Biochemist: What surface does this nanobody cover on the putative thioesterase from Owenweeksia hongkongensis? I number each chain sequentially, without an antibody scheme.

The target is MTAKHSISFTVRDSEIDDMGHVNNVVYLKWVQDVAISHWYSVAEPDDLENYKWVVRRHELDYLKAAMPNDIITATTWIESLEGVSSIRMVEIKRGDTILAKAKTTWIMLDAKTGRPARVTQKMQDSFLI

The starting binder is QVQLQESGGGLVQAGGSLRLSCAASGTIGSIRFMGWYRQAPGKERELVAGILSTGSPNYADSVKGRFTISRDNAKNTVYLQMNSLKPEDTAVYYCAVFIISPSYGFSLLPYWGQGTQVTVSS

The predicted pose of the binder on its target:
């Protein structure tokens, strides 16, 4: 089982669309935010400097609407981290209620050259256990 | 290109306070994370505190309750209020930002400051 990482925040008024719900694009922002939080919290300082990530694919299931003033918990874990990529899972919740689920494919690049870079054993040890 | 301007370091006696700041300029895209790392002599650089654009903070265990991170999104500036300083807090403190750039398929781009010295005397 992989270690899970969470962030919590309150829905902002600017995130609400004309239908009175959180705009669908905002869920993607939250997916990115919890991924960023996980990376900066766990990655070794040299890895933070030497690598960058690009998204290859997002898969996002919208299950229930987030509402004004909801307290949101975004929880993430890495399902696989090998080769040049990671498969990251995210659950967006209000209390015990799942509002959305995401699966994101990230590609790791060498920050200087921009070419795909292989994940290291140290990264796997940090993120998968 | 992003430039980071750090300030607020210095010499302080144990029990004292300092406030670090870091302003980002030349920013393209959205700054999603701003934070502080530190490196003491003979030690590896470590995360001190970070804050997402949503205002969600995260702290190293060694500084919880003593340090407070905040950000001013209008000024693209992050602050670290350091209270109850200890000699163990002596280090070079580095500002870090992560930016999402739409030009490269939503690349997460790291940027680092030059560092500012904090020295806590007993």
């Amino acid at each position: 089982m992989t270690a899970k990482h969470s962030i919590s925040f309150t829905v902002r008024d600017s995130e609400i669309d004309d239908m009175g719900h959180v705009n669908n694009v905002v869920y993607l922002k939250w997916v990115q935010d919890v991924a960023i939080s996980h990376w900066y919290s766990v990655a070794e300082p040299d890895d933070l400097e030497n690598y960058k990530w690009v998204v290859r694919r997002h898969e996002l299931d919208y299950l229930k609407a987030a509402m004004p003033n909801d307290i949101i918990t975004a929880t993430t874990w890495i399902e696989s981290l090998e080769g040049v990529s990671s498969i990251r899972m995210v659950e967006i919740k209000r209390g015990d209620t799942i509002l959305a689920k995401a699966k994101t494919t990230w590609i790791m690049l060498d920050a200087k050259t921009g070419r795909p870079a292989r994940v290291t054993q140290k990264m796997q040890d940090s993120f998968l256990i | 290109q992003v430039q980071l301007q750090e300030s607020g370091g210095g010499l302080v006696q144990a029990g004292g306070s300092l406030r670090l700041s870091c302003a980002a300029s030349g920013t393209i895209g959205s700054i999603r994370f701003m934070g502080w790392y530190r490196q003491a002599p003979g030690k590896e650089r470590e995360l001190v505190a970070g804050i997402l654009s949503t205002g969600s903070p995260n702290y190293a265990d060694s500084v919880k309750g003593r340090f407070t991170i905040s950000r001013d999104n209008a000024k693209n500036t992050v602050y670290l209020q350091m209270n109850s300083l200890k000699p163990e807090d002596t280090a070079v403190y580095y500002c870090a930002v992560f930016i999402i750039s739409p030009s490269y398929g939503f690349s997460l781009l790291p940027y680092w400051g030059q560092g500012t010295q904090v020295t806590v005397s007993s």

Structural biologist: It covers a helical face and neighboring strands, where charged groups border aromatic and aliphatic side chains. Every structure here, and every gain, loss or lack of change, is computed rather than measured.

Biochemist: What do the binder swaps Gly105Leu and Ser107Met do in CDR3?

Structural biologist: They are predicted to be harmless, with no real gain, so the starting design remains the baseline. Leu105 only grazes the target. Met107 rests against target Lys52 and Val54, where serine made little contact, but the extra packing brings the pair no net benefit.

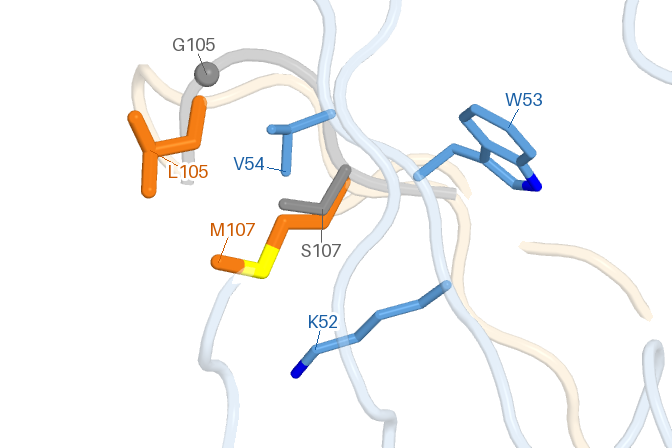
Gly105Leu and Ser107Met near target Lys52, Trp53 and Val54, with old side chains gray, new ones orange and target residues blue. Here and below, any dashes link polar atoms that lie close in one sampled model; the text counts only contacts that most of the models share.

Biochemist: And Ser103Asp with Phe106Gly, in the same loop?

Structural biologist: This mutant is predicted to improve binding greatly and becomes the baseline. Binder position 103 has no stable contact either way. Phe106 merely brushed the target, whereas Gly106 forms a backbone hydrogen bond with target Val55. Losing the ring may let the loop settle against that strand, though neither swap is tested alone.

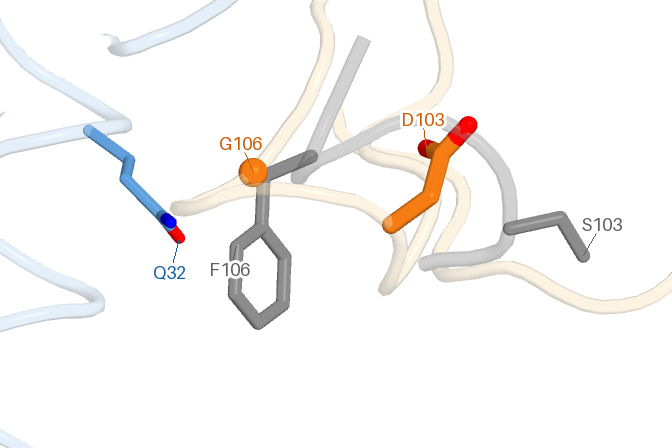
Ser103Asp and Phe106Gly, shown with target Gln32.

Biochemist: How about Tyr104Leu with Ser107Leu?

Structural biologist: They are predicted to weaken binding, so the baseline stays. Both positions still touch target Val54, and Leu107 adds target Lys52. However, binder Gly105 loses a backbone bond to target Val55, which may outweigh the added packing.

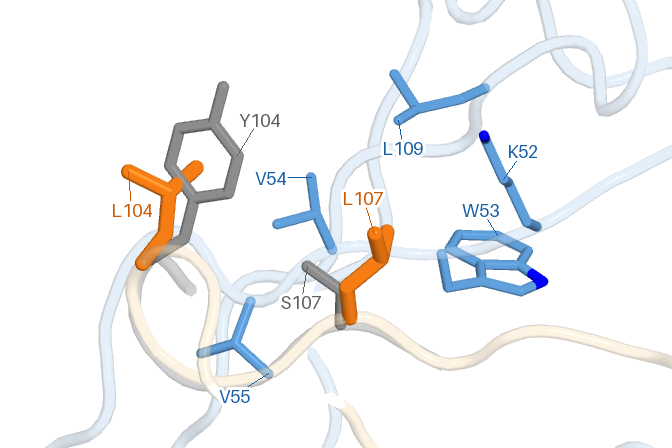
Tyr104Leu and Ser107Leu beside target Lys52, Val54 and Val55.

Biochemist: What happens with Gly106Phe and Ser107Val?

Structural biologist: The pair is predicted to impair binding severely and is dropped. Phe106 keeps the backbone bond and adds packing against target Leu28 and Gln32, while Val107 stays on target Val54. But binder Ile100 loses target Gln32 and binder Tyr104 loses Val54, suggesting that the ring displaces its neighbors.

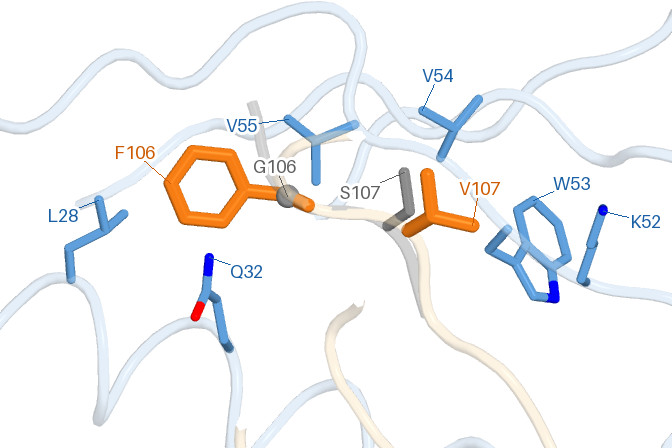
Gly106Phe and Ser107Val with target Leu28, Gln32, Val54 and Val55.

Biochemist: And Gly105Asn with Leu109Phe?

Structural biologist: That mutant is predicted to be very harmful. Asn105 lies against target Val54, but binder positions 105 and 106 both lose their backbone bonds to target Val55. Phe109 scarcely reaches target Lys52, which leucine packed against. The loop seems to fit the strand less well.

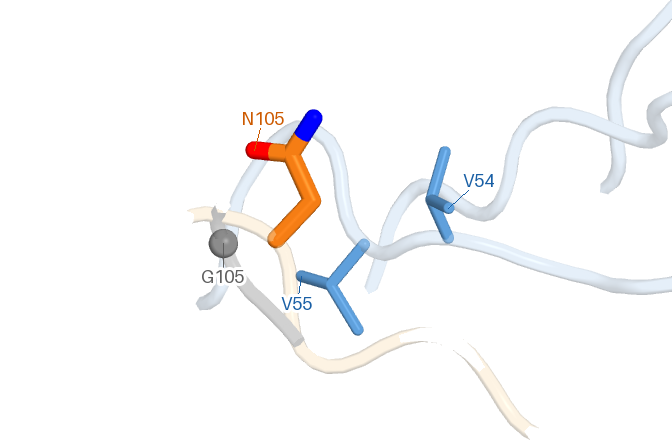
Gly105Asn near target Val54 and Val55, with the old binder laid onto the new pose.

Biochemist: What about Gly50Val and Gly55Asp in CDR2?

Structural biologist: They are predicted to weaken binding sharply. The glycines lightly touched target Tyr40 and Arg12, respectively. The mutant has no reliable placement on the target, so contacts cannot explain the loss.

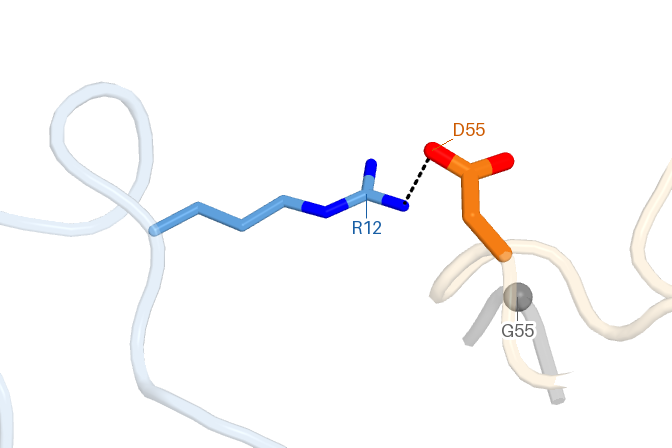
Gly55Asp beside target Arg12.

Biochemist: How does Phe33Tyr in CDR1 fare with Thr54Ile in CDR2?

Structural biologist: Together they are predicted to impair binding. Tyr33 keeps target Tyr40 and adds Ile36, while Ile54 adds packing against target Arg12. Yet binder Ser53 loses hydrogen bonds to target Arg12 and Lys29, so nonpolar contact may be a poor trade for that polar network.

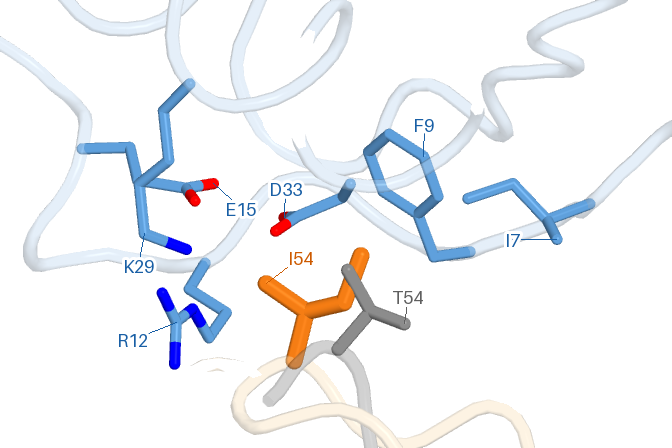
Thr54Ile among target Phe9, Arg12, Lys29 and Asp33.

Biochemist: And Ser53Asn with Leu108Phe?

Structural biologist: Binding is predicted to weaken greatly. Ser53 hydrogen-bonded to target Arg12, Lys29 and Asp33, which the longer asparagine only skims. Phe108 keeps leucine's contacts and adds target Ala35 and Trp106, but binder Gly105 loses its bond to target Val55. Either swap could be responsible.

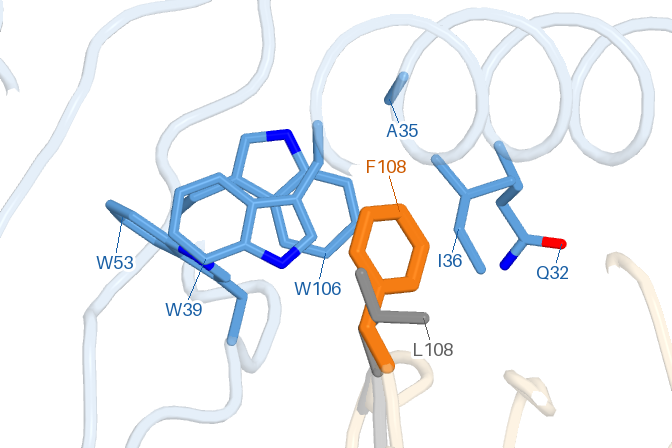
Leu108Phe among target Ala35, Ile36, Trp53 and Trp106.

Biochemist: What do Phe33Pro and Ser107Leu do?

Structural biologist: They are predicted to be very harmful, and no dependable bound arrangement emerges. In the baseline, Phe33 sits against target Tyr40 and Ser107 against target Val54. Proline removes an aromatic ring and constrains the backbone, a plausible but unproven cause.

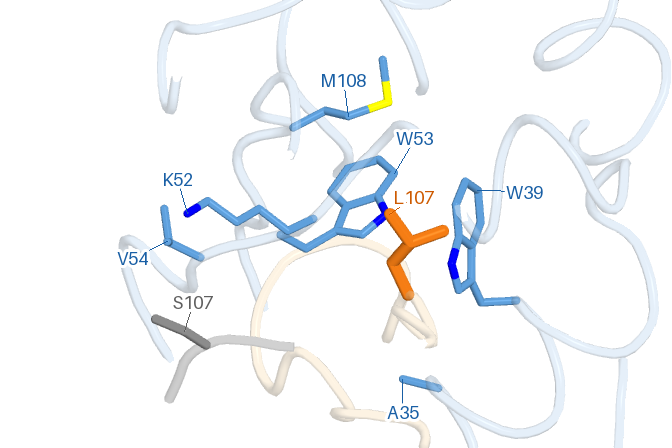
Ser107Leu near target Lys52, Trp53 and Val54, with the mutant laid onto the earlier design's pose.

Biochemist: Suppose Phe33Tyr comes with Gly55Pro?

Structural biologist: That is predicted to impair binding heavily. Tyr33 again adds target Ile36, while Pro55 loses glycine's faint contact with target Arg12. Binder Arg32 gains contacts with target Lys29 but brings two positive charges together, and binder Gly105 loses its bond to target Val55. Both changes may contribute.

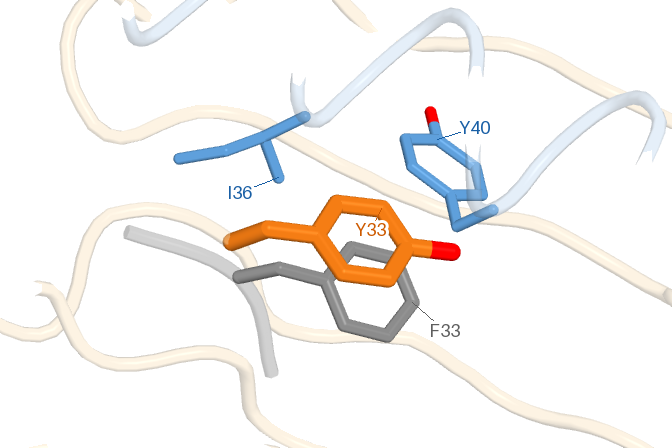
Phe33Tyr beside target Ile36 and Tyr40.

Biochemist: And Arg32Ser with Phe33Trp?

Structural biologist: These swaps are predicted to weaken binding drastically, leaving the binder's position uncertain. Arg32 made a salt bridge to target Asp33, hydrogen-bonded to target Gln32 and lay against target Ile36. Serine lacks that charge and reach, and tryptophan may fit target Tyr40 less well than phenylalanine.

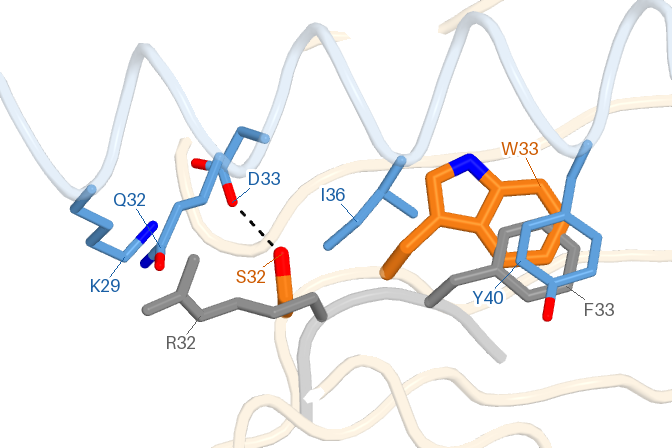
Arg32Ser and Phe33Trp with target Gln32, Asp33, Ile36 and Tyr40.

Biochemist: What about Arg32Lys with Gly106Asn?

Structural biologist: This too is predicted to be very harmful, with no trustworthy model of the complex, so the baseline holds. Lysine keeps the charge but lacks arginine's branched hydrogen-bonding group for target Gln32 and Asp33. Asparagine adds bulk where glycine bonded to target Val55. Their effects cannot be separated.

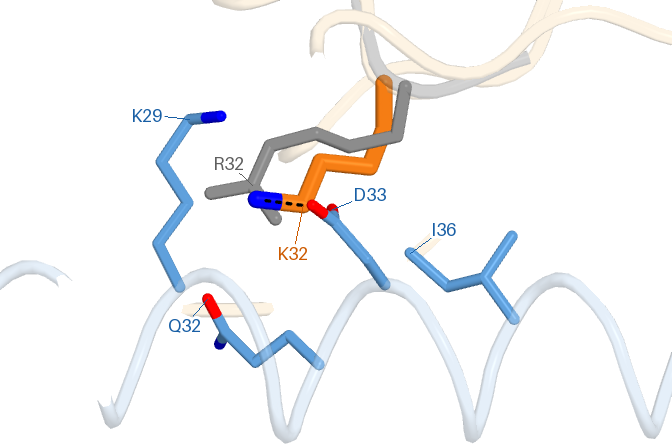
Arg32Lys near target Lys29, Gln32, Asp33 and Ile36.

Biochemist: How do Pro57Ala in CDR2 and Pro110Phe in CDR3 fare?

Structural biologist: They are predicted to strengthen binding, and both enter the baseline. Binder position 57 has no lasting contact before or after. Pro110 touched target Lys52, whereas Phe110 lies against target Leu48 and Glu49. That glutamate gains a hydrogen bond from binder Trp112 and loses its salt bridge to binder Arg45. The ring's packing may offset this loss and that of binder Gly105's bond to target Val55, though alanine could help indirectly.

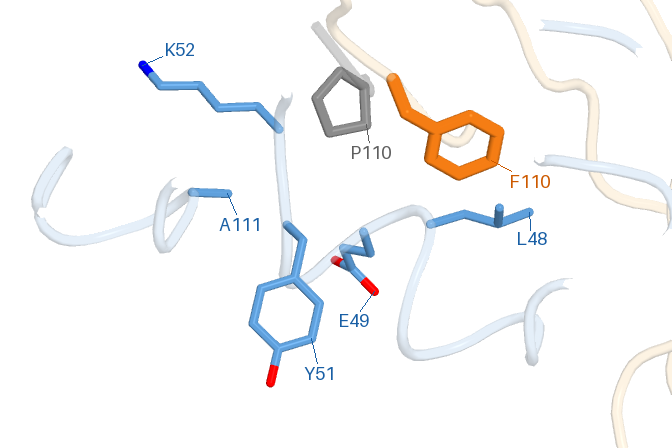
Pro110Phe beside target Leu48, Glu49 and Lys52.

Biochemist: And Thr54Tyr with Gly106Tyr?

Structural biologist: The mutant is predicted to impair binding and is set aside. Tyr54 gains hydrogen bonds to target Glu15 and Trp30, but binder Ser53 loses its bond to target Asp33. Tyr106 gives up the backbone bond to target Val55, again suggesting that bulk fits poorly there.

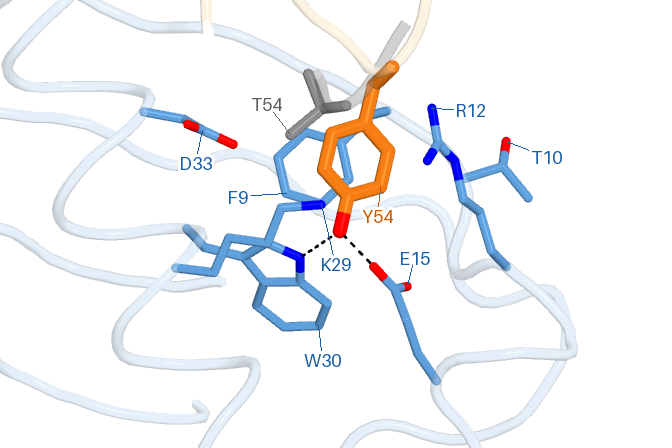
Thr54Tyr among target Phe9, Arg12, Glu15 and Trp30.

Biochemist: What comes of Thr54Asn with Leu108Val?

Structural biologist: Binding is predicted to weaken greatly, so neither is kept. Asn54 retains target Phe9 but loses threonine's contacts with target Arg12 and Asp33, and binder Ser53 also lets go of Asp33. Val108 keeps the backbone bond to target Trp53 but trades packing there for target Trp106. Both sites appear sensitive to shape.

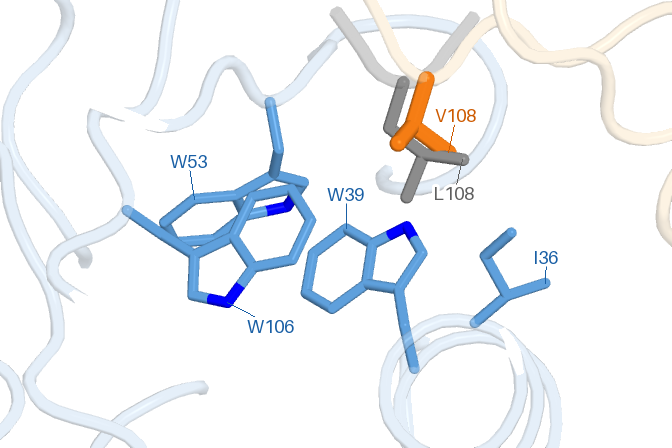
Leu108Val among target Ile36, Trp39, Trp53 and Trp106.

Biochemist: And Ile28Thr in CDR1 with Ser107Leu?

Structural biologist: The pair is predicted to be helpful and joins the baseline. Neither residue at binder position 28 holds a target contact. Leu107 settles against target Lys52 and Val54, where serine now made only glancing contact, and its nonpolar surface may suit the lysine's stem and the valine. Still, Ser107Leu also appears in two losing mutants, so it cannot take sole credit.

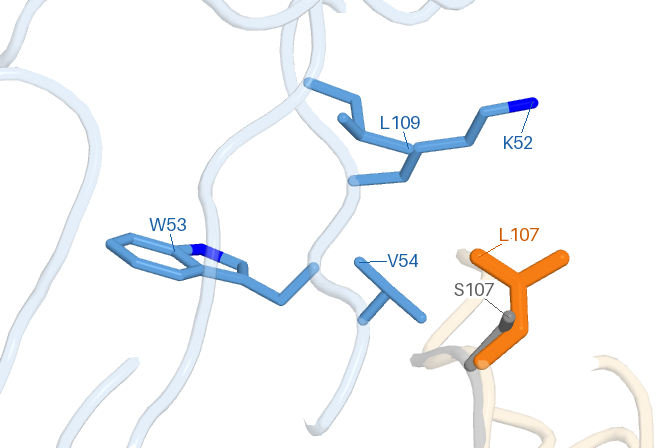
Ser107Leu beside target Lys52, Trp53 and Val54.

Biochemist: Which design comes out best overall?

Structural biologist: The one carrying Ile28Thr, Pro57Ala, Ser103Asp, Phe106Gly, Ser107Leu and Pro110Phe. Together they are predicted to improve binding greatly over the start, and the interface is modelled with confidence.

Its sequence is QVQLQESGGGLVQAGGSLRLSCAASGTTGSIRFMGWYRQAPGKERELVAGILSTGSANYADSVKGRFTISRDNAKNTVYLQMNSLKPEDTAVYYCAVFIISPDYGGLLLFYWGQGTQVTVSS

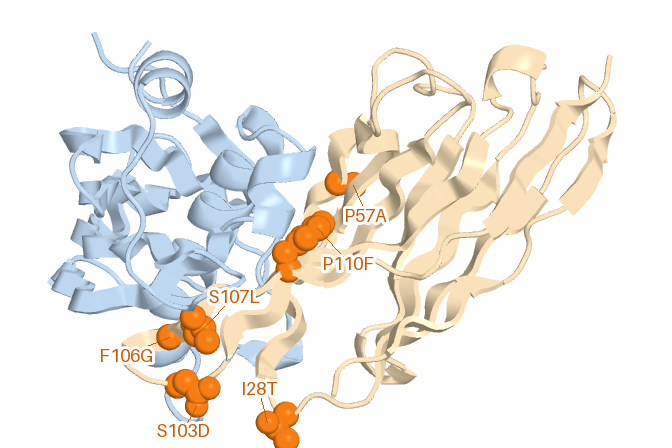
The whole final complex, with the target pale blue, the binder pale orange and side chains that differ from the start as orange spheres.

Biochemist: So what does this target want from a binder?

Structural biologist: The predictions favor a CDR3 that pairs with the target's strand, through backbone bonds from binder Gly106 to target Val55 and binder Leu108 to target Trp53. Around these they favor nonpolar packing: binder Tyr104 and Leu107 on target Val54, binder Leu109 on target Lys52, binder Phe110 on target Leu48, and binder Phe33 and Phe98 on target Tyr40. Target Asp33 is best served by the binder's long, positive Arg32 and its small, polar Ser53 and Thr54.

Because the swaps come in pairs, single-position preferences remain inferences. With that caution, the predictions favor keeping binder glycines 50, 55, 105 and 106, leaving positions 32 and 33 alone, and not resizing 53, 54 or 108. They generally disfavor added bulk that dislodges neighboring contacts.